# Editing a minibinder against an N-acetyltransferase

The target is an N-acetyltransferase from Betaproteobacteria.

Target sequence: MDVDLRPQTLEAELESLYRQLQIPGGKLHGLPAMPTDFPGLVLRLREADGELYVYVEDRLRRRLAGYTVFNRLVEVGKAHDPLVRAPHSRYGAEYQRQGIASAVYEWALAAGWCLVSGARQSVGAHALWRSLARRHVLGYVSVRGKRLAWLGSEVAPRAQDDLQTRMVLLGRGWDLARFIAVAPPREAAA

Starting binder: MEMKDLRTMKDVEKLGERIARETPDDAAMLELVAYLKRLERSPDPKRRRLGRRGPIYLMAKYDLDV

A model of the two together, with the target as the first chain:
């Protein structure tokens, strides 16, 4: 008998995850909690397969506000894999535009990771990354040949549509010179 | 490459890039995500890991609403 895994609503997903956090024996039960500056919100942390799952629990409303996963990039090799993560976020509508996702990204950047965007971004995701650029070095990289290559602090609009072009945000302990040393620009085509 | 041939995250990357190039909507990509999620029940630990990592990777890369 195959279980139907067709997409479910965000609300149903968040409810299922919350139950797993709360129920003894649940997959997510007992995760370490960290405080936030948001009233009633705590982060619940899970590491698995080299990825970091950050669940935002609302203890006042007794539900999950949302989550961010800091995913490994398949497109890079061992030299880059420890340095970068690609975040993916899902937040309930009433928790959006409150700075929650931004605070989670800031937490990861403060831990020393560089963050690399997806190949496609919603308008909201793009705005979040531009907002973080006010406090962090933002630029563009290509992901080709199993490595990252610095493209510049800005790129032409056509380059932004390329699925291999990504934004990058540099975390604590990184400056541009250090990043370029590990992700040097590609030479002009021969 | 067909979904049944997927063995590694590099395979998932290759199939995902082909789908993204060839289809303008998310239907085929969501079908791939659904397939990978079913692998979480596999008796093979490697296939279970593929089922955990694959969907997250694709959702992040292609900004999917699942």
């Amino acid at each position: 008998m195959d279980v139907d895994l067709r997409p479910q609503t965000l609300e149903a997903e968040l409810e299922s995850l919350y139950r797993q956090l709360q129920i003894p024996g649940g997959k997510l039960h007992g995760l370490p909690a960290m405080p936030t500056d948001f009233p009633g919100l705590v982060l619940r942390l899970r590491e698995a397969d080299g990825e970091l799952y950050v669940y935002v629990e609302d203890r006042l409303r007794r539900r999950l506000a949302g989550y961010t996963v800091f995913n490994r990039l398949v497109e890079v090799g061992k030299a880059h894999d420890p340095l970068v993560r690609a975040p993916h976020s899902r937040y309930g509508a009433e928790y959006q535009r409150q700075g929650i996702a931004s605070a989670v990204y800031e937490w990861a950047l403060a831990a020393g990771w560089c963050l690399v965007s997806g190949a496609r971004q919603s308008v909201g995701a793009h705005a979040l990354w531009r907002s973080l650029a006010r406090r962090h070095v933002l630029g563009y990289v290509s992901v080709r040949g199993k490595r990252l290559a610095w493209l510049g602090s800005e790129v032409a609009p056509r380059a932004q549509d390329d699925l291999q072009t990504r934004m990058v945000l540099l975390g604590r302990g990184w400056d541009l010179a250090r990043f370029i040393a590990v992700a040097p620009p590609r030479e002009a085509a021969a | 490459m067909e979904m049944k041939d997927l063995r590694t995250m590099k395979d998932v990357e290759k199939l995902g890039e082909r789908i993204a190039r060839e289809t303008p909507d998310d239907a085929a990509m969501l079908e791939l995500v659904a397939y990978l999620k079913r692998l979480e029940r596999s008796p093979d630990p490697k296939r279970r890991r593929l089922g955990r990592r694959g969907p997250i990777y694709l959702m992040a890369k292609y900004d999917l609403d699942v």

All structures and outcomes here are computed predictions, and none has been checked by experiment.

## 1. E13→Y

E13→Y ranks lower than the starting design, our first reference. In the binder's first helix, E13 rests against the target's V74 and E75, putting negative charges close together. Tyrosine would remove that repulsion, but the variant has no reliably predicted placement, so its contacts cannot explain the drop.

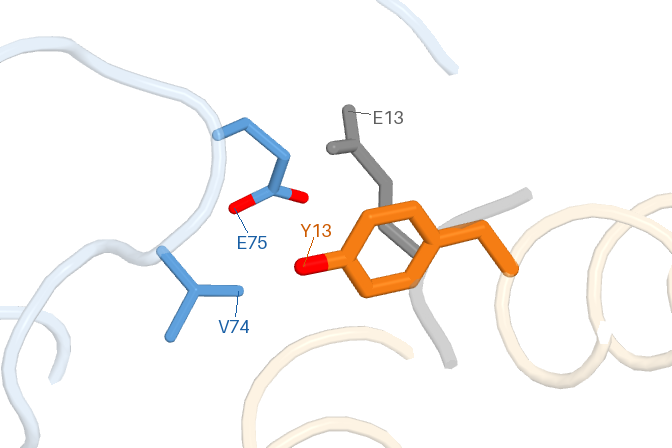
E13→Y beside target V74 and E75, with the old side chain gray, the new one orange and target residues blue. Each close-up shows one of several predicted models, with close polar atoms joined by dashes; only those that persist from model to model count as bonds in the text.

## 2. M9→R

M9→R comes out behind in the prediction. Methionine 9, also in the first helix, lies against target V74, whereas the arginine variant finds no convincing position on the target. A charged group is probably a poor partner for that hydrophobic valine.

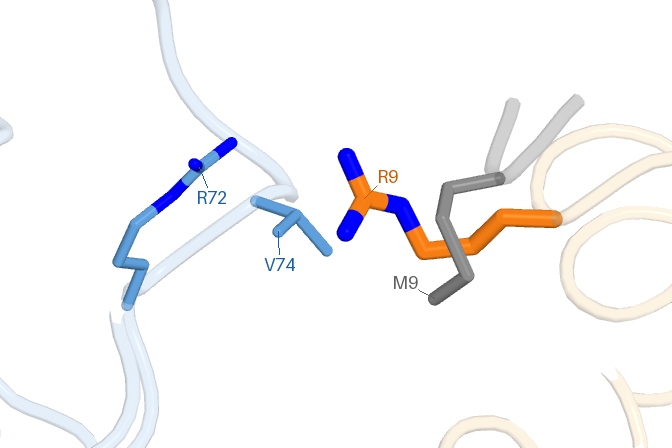
M9→R with target R72 and V74.

## 3. K61→G

With K61→G, the design ranks lower. K61, in the binder's third helix, forms a salt bridge with target E75 and backbone hydrogen bonds with target A119 and R120, though it also sits near the target's positive R166. Glycine leaves the binding mode uncertain, plausibly because it removes the salt bridge and loosens the backbone.

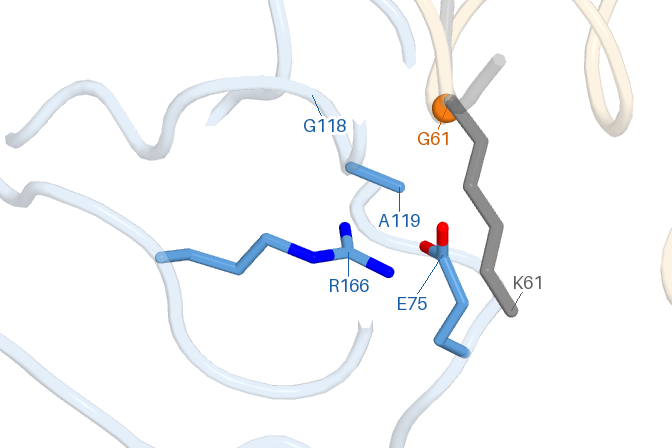
K61→G with target E75, G118, A119 and R166.

## 4. E13→W

E13→W comes out ahead and becomes the reference. Tryptophan keeps the contacts with target V74 and E75, sheds the like-charge pairing and reaches target K146. Tyrosine also removes the charge yet ranks lower, so the gain more likely reflects how the larger indole ring fits this surface.

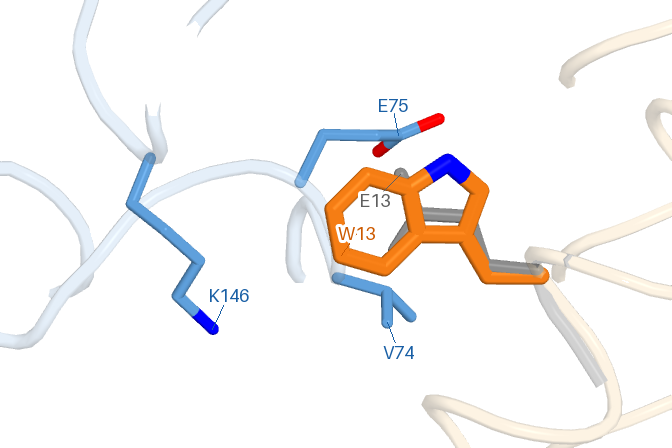
E13→W with target V74, E75 and K146.

## 5. R49→H + Y57→F + K61→R

The combination R49→H + Y57→F + K61→R ranks far lower. In the reference, binder R49 only grazes target D49, Y57 lies against target V74 and hydrogen-bonds to E75, and K61 pairs with that same glutamate.

The variant yields no dependable complex. Phenylalanine lacks tyrosine's hydroxyl and arginine presents its charge differently from lysine, so the hold on E75 may suffer, but no single edit can be blamed.

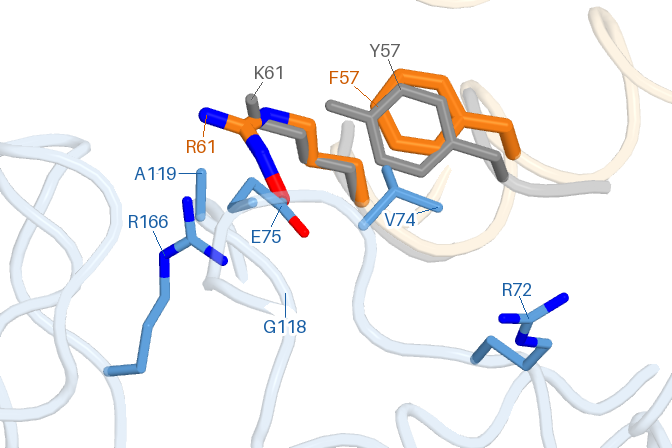
Y57→F + K61→R with target residues including V74, E75 and A119.

## 6. V66→E

V66→E finishes about level, so the reference stays. At the binder's C-terminus, valine's backbone hydrogen-bonds to target R90, while glutamate merely brushes target Q8 and R90. Elsewhere, binder R53 settles against target E51 and binder M59 leaves target H88, so small gains and losses may cancel.

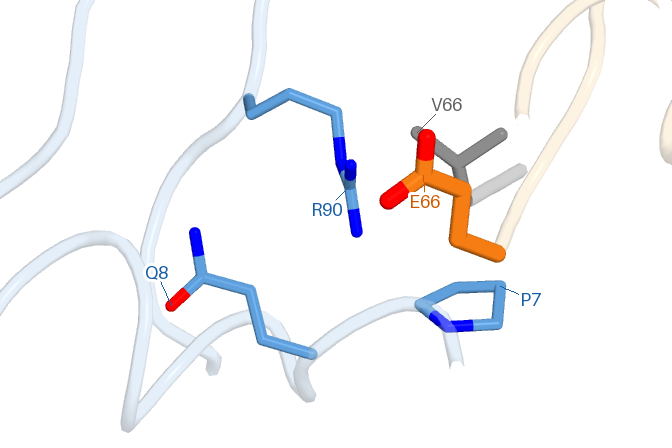
V66→E with target P7, Q8 and R90.

## 7. A60→T

A60→T ranks higher and joins W13 in the reference. Alanine, in the third helix, touches target H88. Threonine keeps that contact, reaches target A86 and hydrogen-bonds to target N71. Its methyl and hydroxyl groups seem well matched to this partly polar site.

Binder I56 also gains contact with H88, and binder E40 forms a salt bridge with target K27.

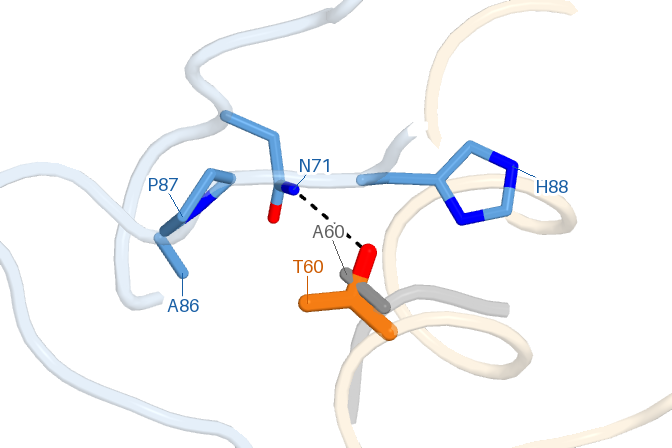
A60→T with target N71, A86, P87 and H88.

## 8. M9→L

The prediction puts M9→L behind the reference. Leucine touches target V74 just as methionine does, so the local contact does not explain the result. Farther away, binder E40 loses its salt bridge to target K27, and binder R49 approaches the like charge of target R72. The branched side chain may seat the binder a little differently.

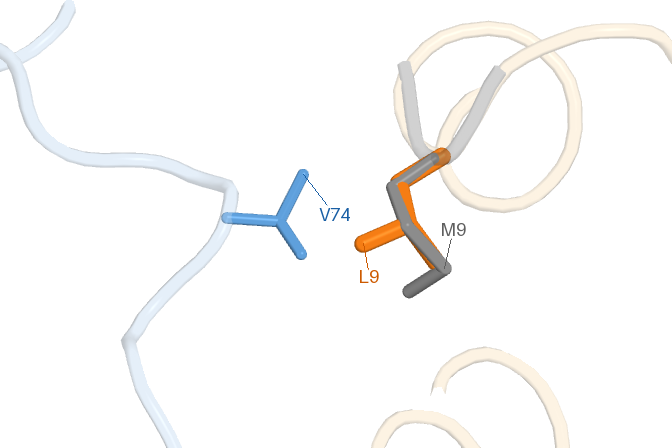
M9→L with target V74.

## 9. Y57→K + T60→I + K61→I

Y57→K + T60→I + K61→I comes out far behind, with no trustworthy placement on the target. These edits replace the side chains that hydrogen-bond or pair with target E75 and N71. Isoleucine offers neither threonine's hydroxyl nor lysine's charge, and the new lysine at binder position 57 apparently cannot compensate. The individual effects remain unresolved.

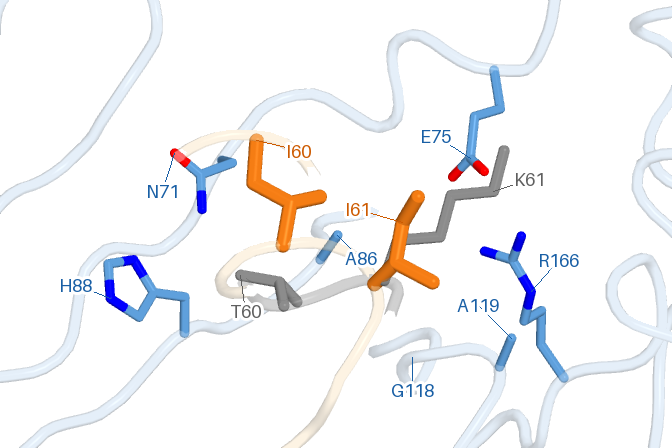
T60→I + K61→I with target residues including N71, E75 and H88.

## 10. I56→R + K61→F + D63→E

The variant carrying I56→R + K61→F + D63→E ranks far lower. Binder I56 nestles against target Y53, V69, N71 and H88; arginine trades that packing for a salt bridge to target E51 and a hydrogen bond to Y53. Binder F61 keeps the backbone bonds but loses the salt bridge to target E75.

In the binder's tail, D63 touches target R120 and S122, whereas E63 hydrogen-bonds widely, including to target G118, Q121 and W129. The whole binder shifts, and the new polar contacts seem not to repay what is lost along the helix.

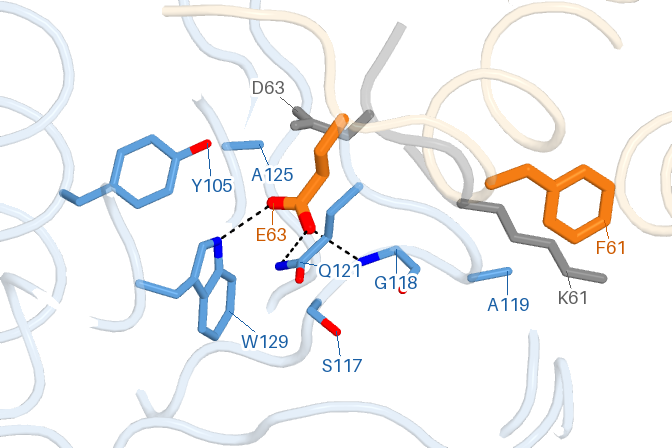
K61→F + D63→E near target G118, A119, Q121 and W129, with the old binder overlaid on the new pose.

## 11. D26→A + K61→D + D63→N

D26→A + K61→D + D63→N falls far behind in the prediction. Alanine removes the salt bridge from binder loop residue D26 to target R120. N63 still touches target S122 but loses the hydrogen bond to its backbone. D61 preserves the backbone pairing with target A119 and R120, yet sets a negative charge beside target E75. That switch from attraction to repulsion is a plausible cost, though it is not tested alone.

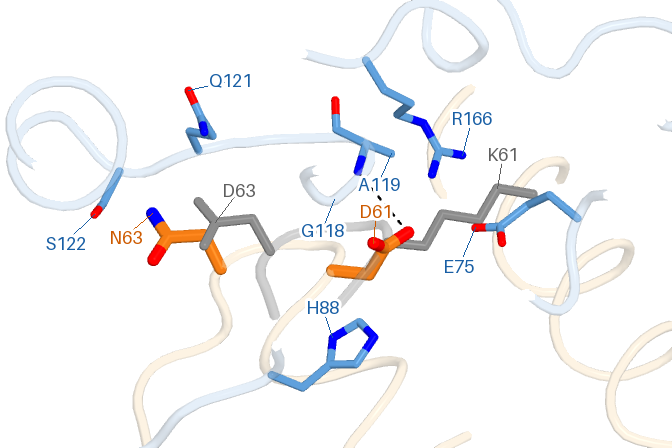
K61→D + D63→N with target residues including E75, A119 and S122.

## 12. M9→F

M9→F ranks far lower than the reference. Where methionine meets target V74, phenylalanine makes no lasting target contact, and the binder's W13 loses V74 as well. Given the arginine and leucine results, this spot seems to suit a side chain that is slim and flexible as well as hydrophobic.

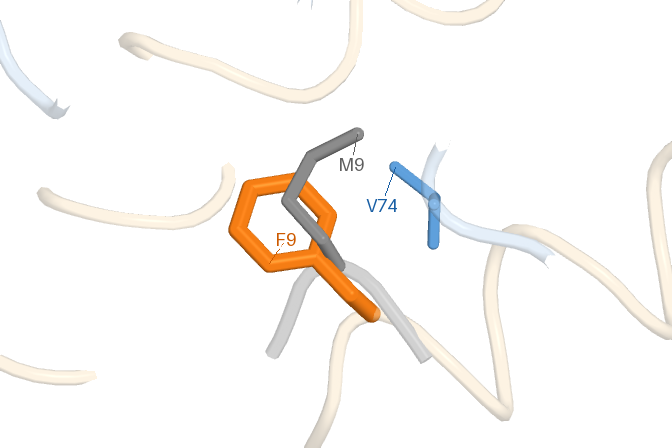
M9→F with target V74.

## 13. D63→G

D63→G comes out ahead and is carried into the reference. Aspartate lies against target R120 and S122 and hydrogen-bonds to the S122 backbone, while glycine only skims R120. Binder D26 also loses its salt bridge to R120. These losses do not explain the gain, though glycine may let the tail turn with less strain.

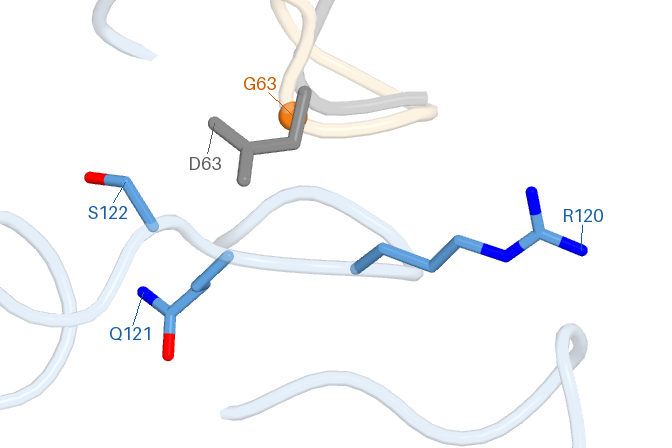
D63→G with target R120, Q121 and S122.

## 14. E31→A

E31→A leaves the ranking essentially unchanged, and the reference stands. Neither glutamate nor alanine keeps contact with the target from this spot in the binder's second helix. A hydrogen bond appears between binder R52 and target Y53, without evident benefit.

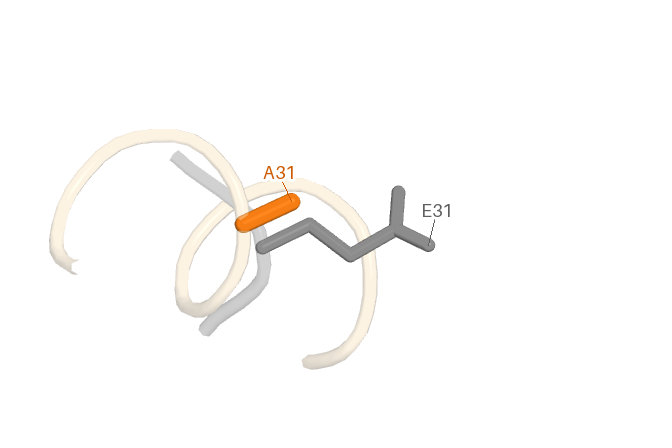
E31→A, with no target residue near enough to draw.

## 15. L30→K + E31→A + V66→E

Together, L30→K + E31→A + V66→E rank higher and give the new reference. Binder positions 30 and 31 have no stable target contact before or after. V66 only grazes target R90, whereas E66 lies against target S122 and hydrogen-bonds to its backbone. The bond from binder R52 to target Y53 appears again.

V66→E alone makes little difference in variant 6, where D63 is still present, so glycine 63 may have freed S122 for it. However, L30→K is never tried alone, and the credit belongs to the combination.

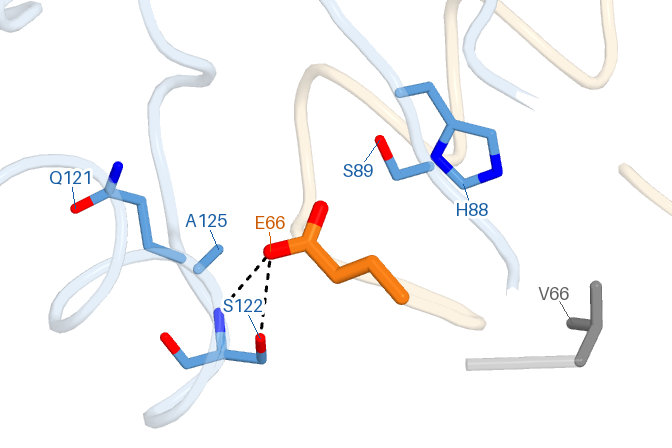
V66→E near target H88, S89, Q121 and S122, with the old binder overlaid on the new pose.

## The resulting design

Variant 15 is the best overall and ranks far higher than the start, with a confidently predicted interface. It carries E13→W + L30→K + E31→A + A60→T + D63→G + V66→E.

Final binder: MEMKDLRTMKDVWKLGERIARETPDDAAMKALVAYLKRLERSPDPKRRRLGRRGPIYLMTKYGLDE

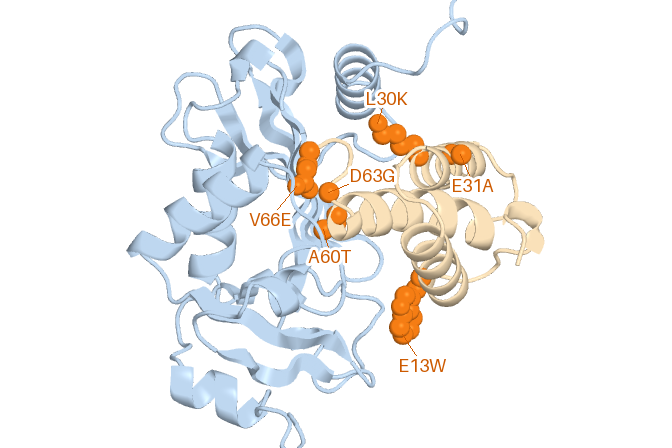
The final complex, with the target pale blue, the binder pale orange and side chains that differ from the start as orange spheres.

## What this target wants from a binder

The predictions favor an interface built on the binder's third helix. Hydrophobic I56 covers target V69, N71 and H88, while the small, hydroxyl-bearing T60 bonds to N71. Y57 and positively charged K61 engage target E75, and the backbone at 61 pairs with target A119 and R120. Earlier in that helix, arginines 52 and 53 complement the target's acidic D49 and E51.

On the first helix, the predictions favor flexible methionine at 9 and broad tryptophan at 13, both against target V74. In the tail they prefer glycine to aspartate at 63, and favor glutamate at 66 in company with the binder's K30 and A31.

They disfavor arginine, leucine and especially phenylalanine at binder position 9, and tyrosine at 13. Every variant that replaces K61 also ranks lower, although only glycine is tried alone. The safest course for predicted binding is to keep that lysine and avoid trading the contacts around target V74, E75 and N71 for extra hydrogen bonds elsewhere.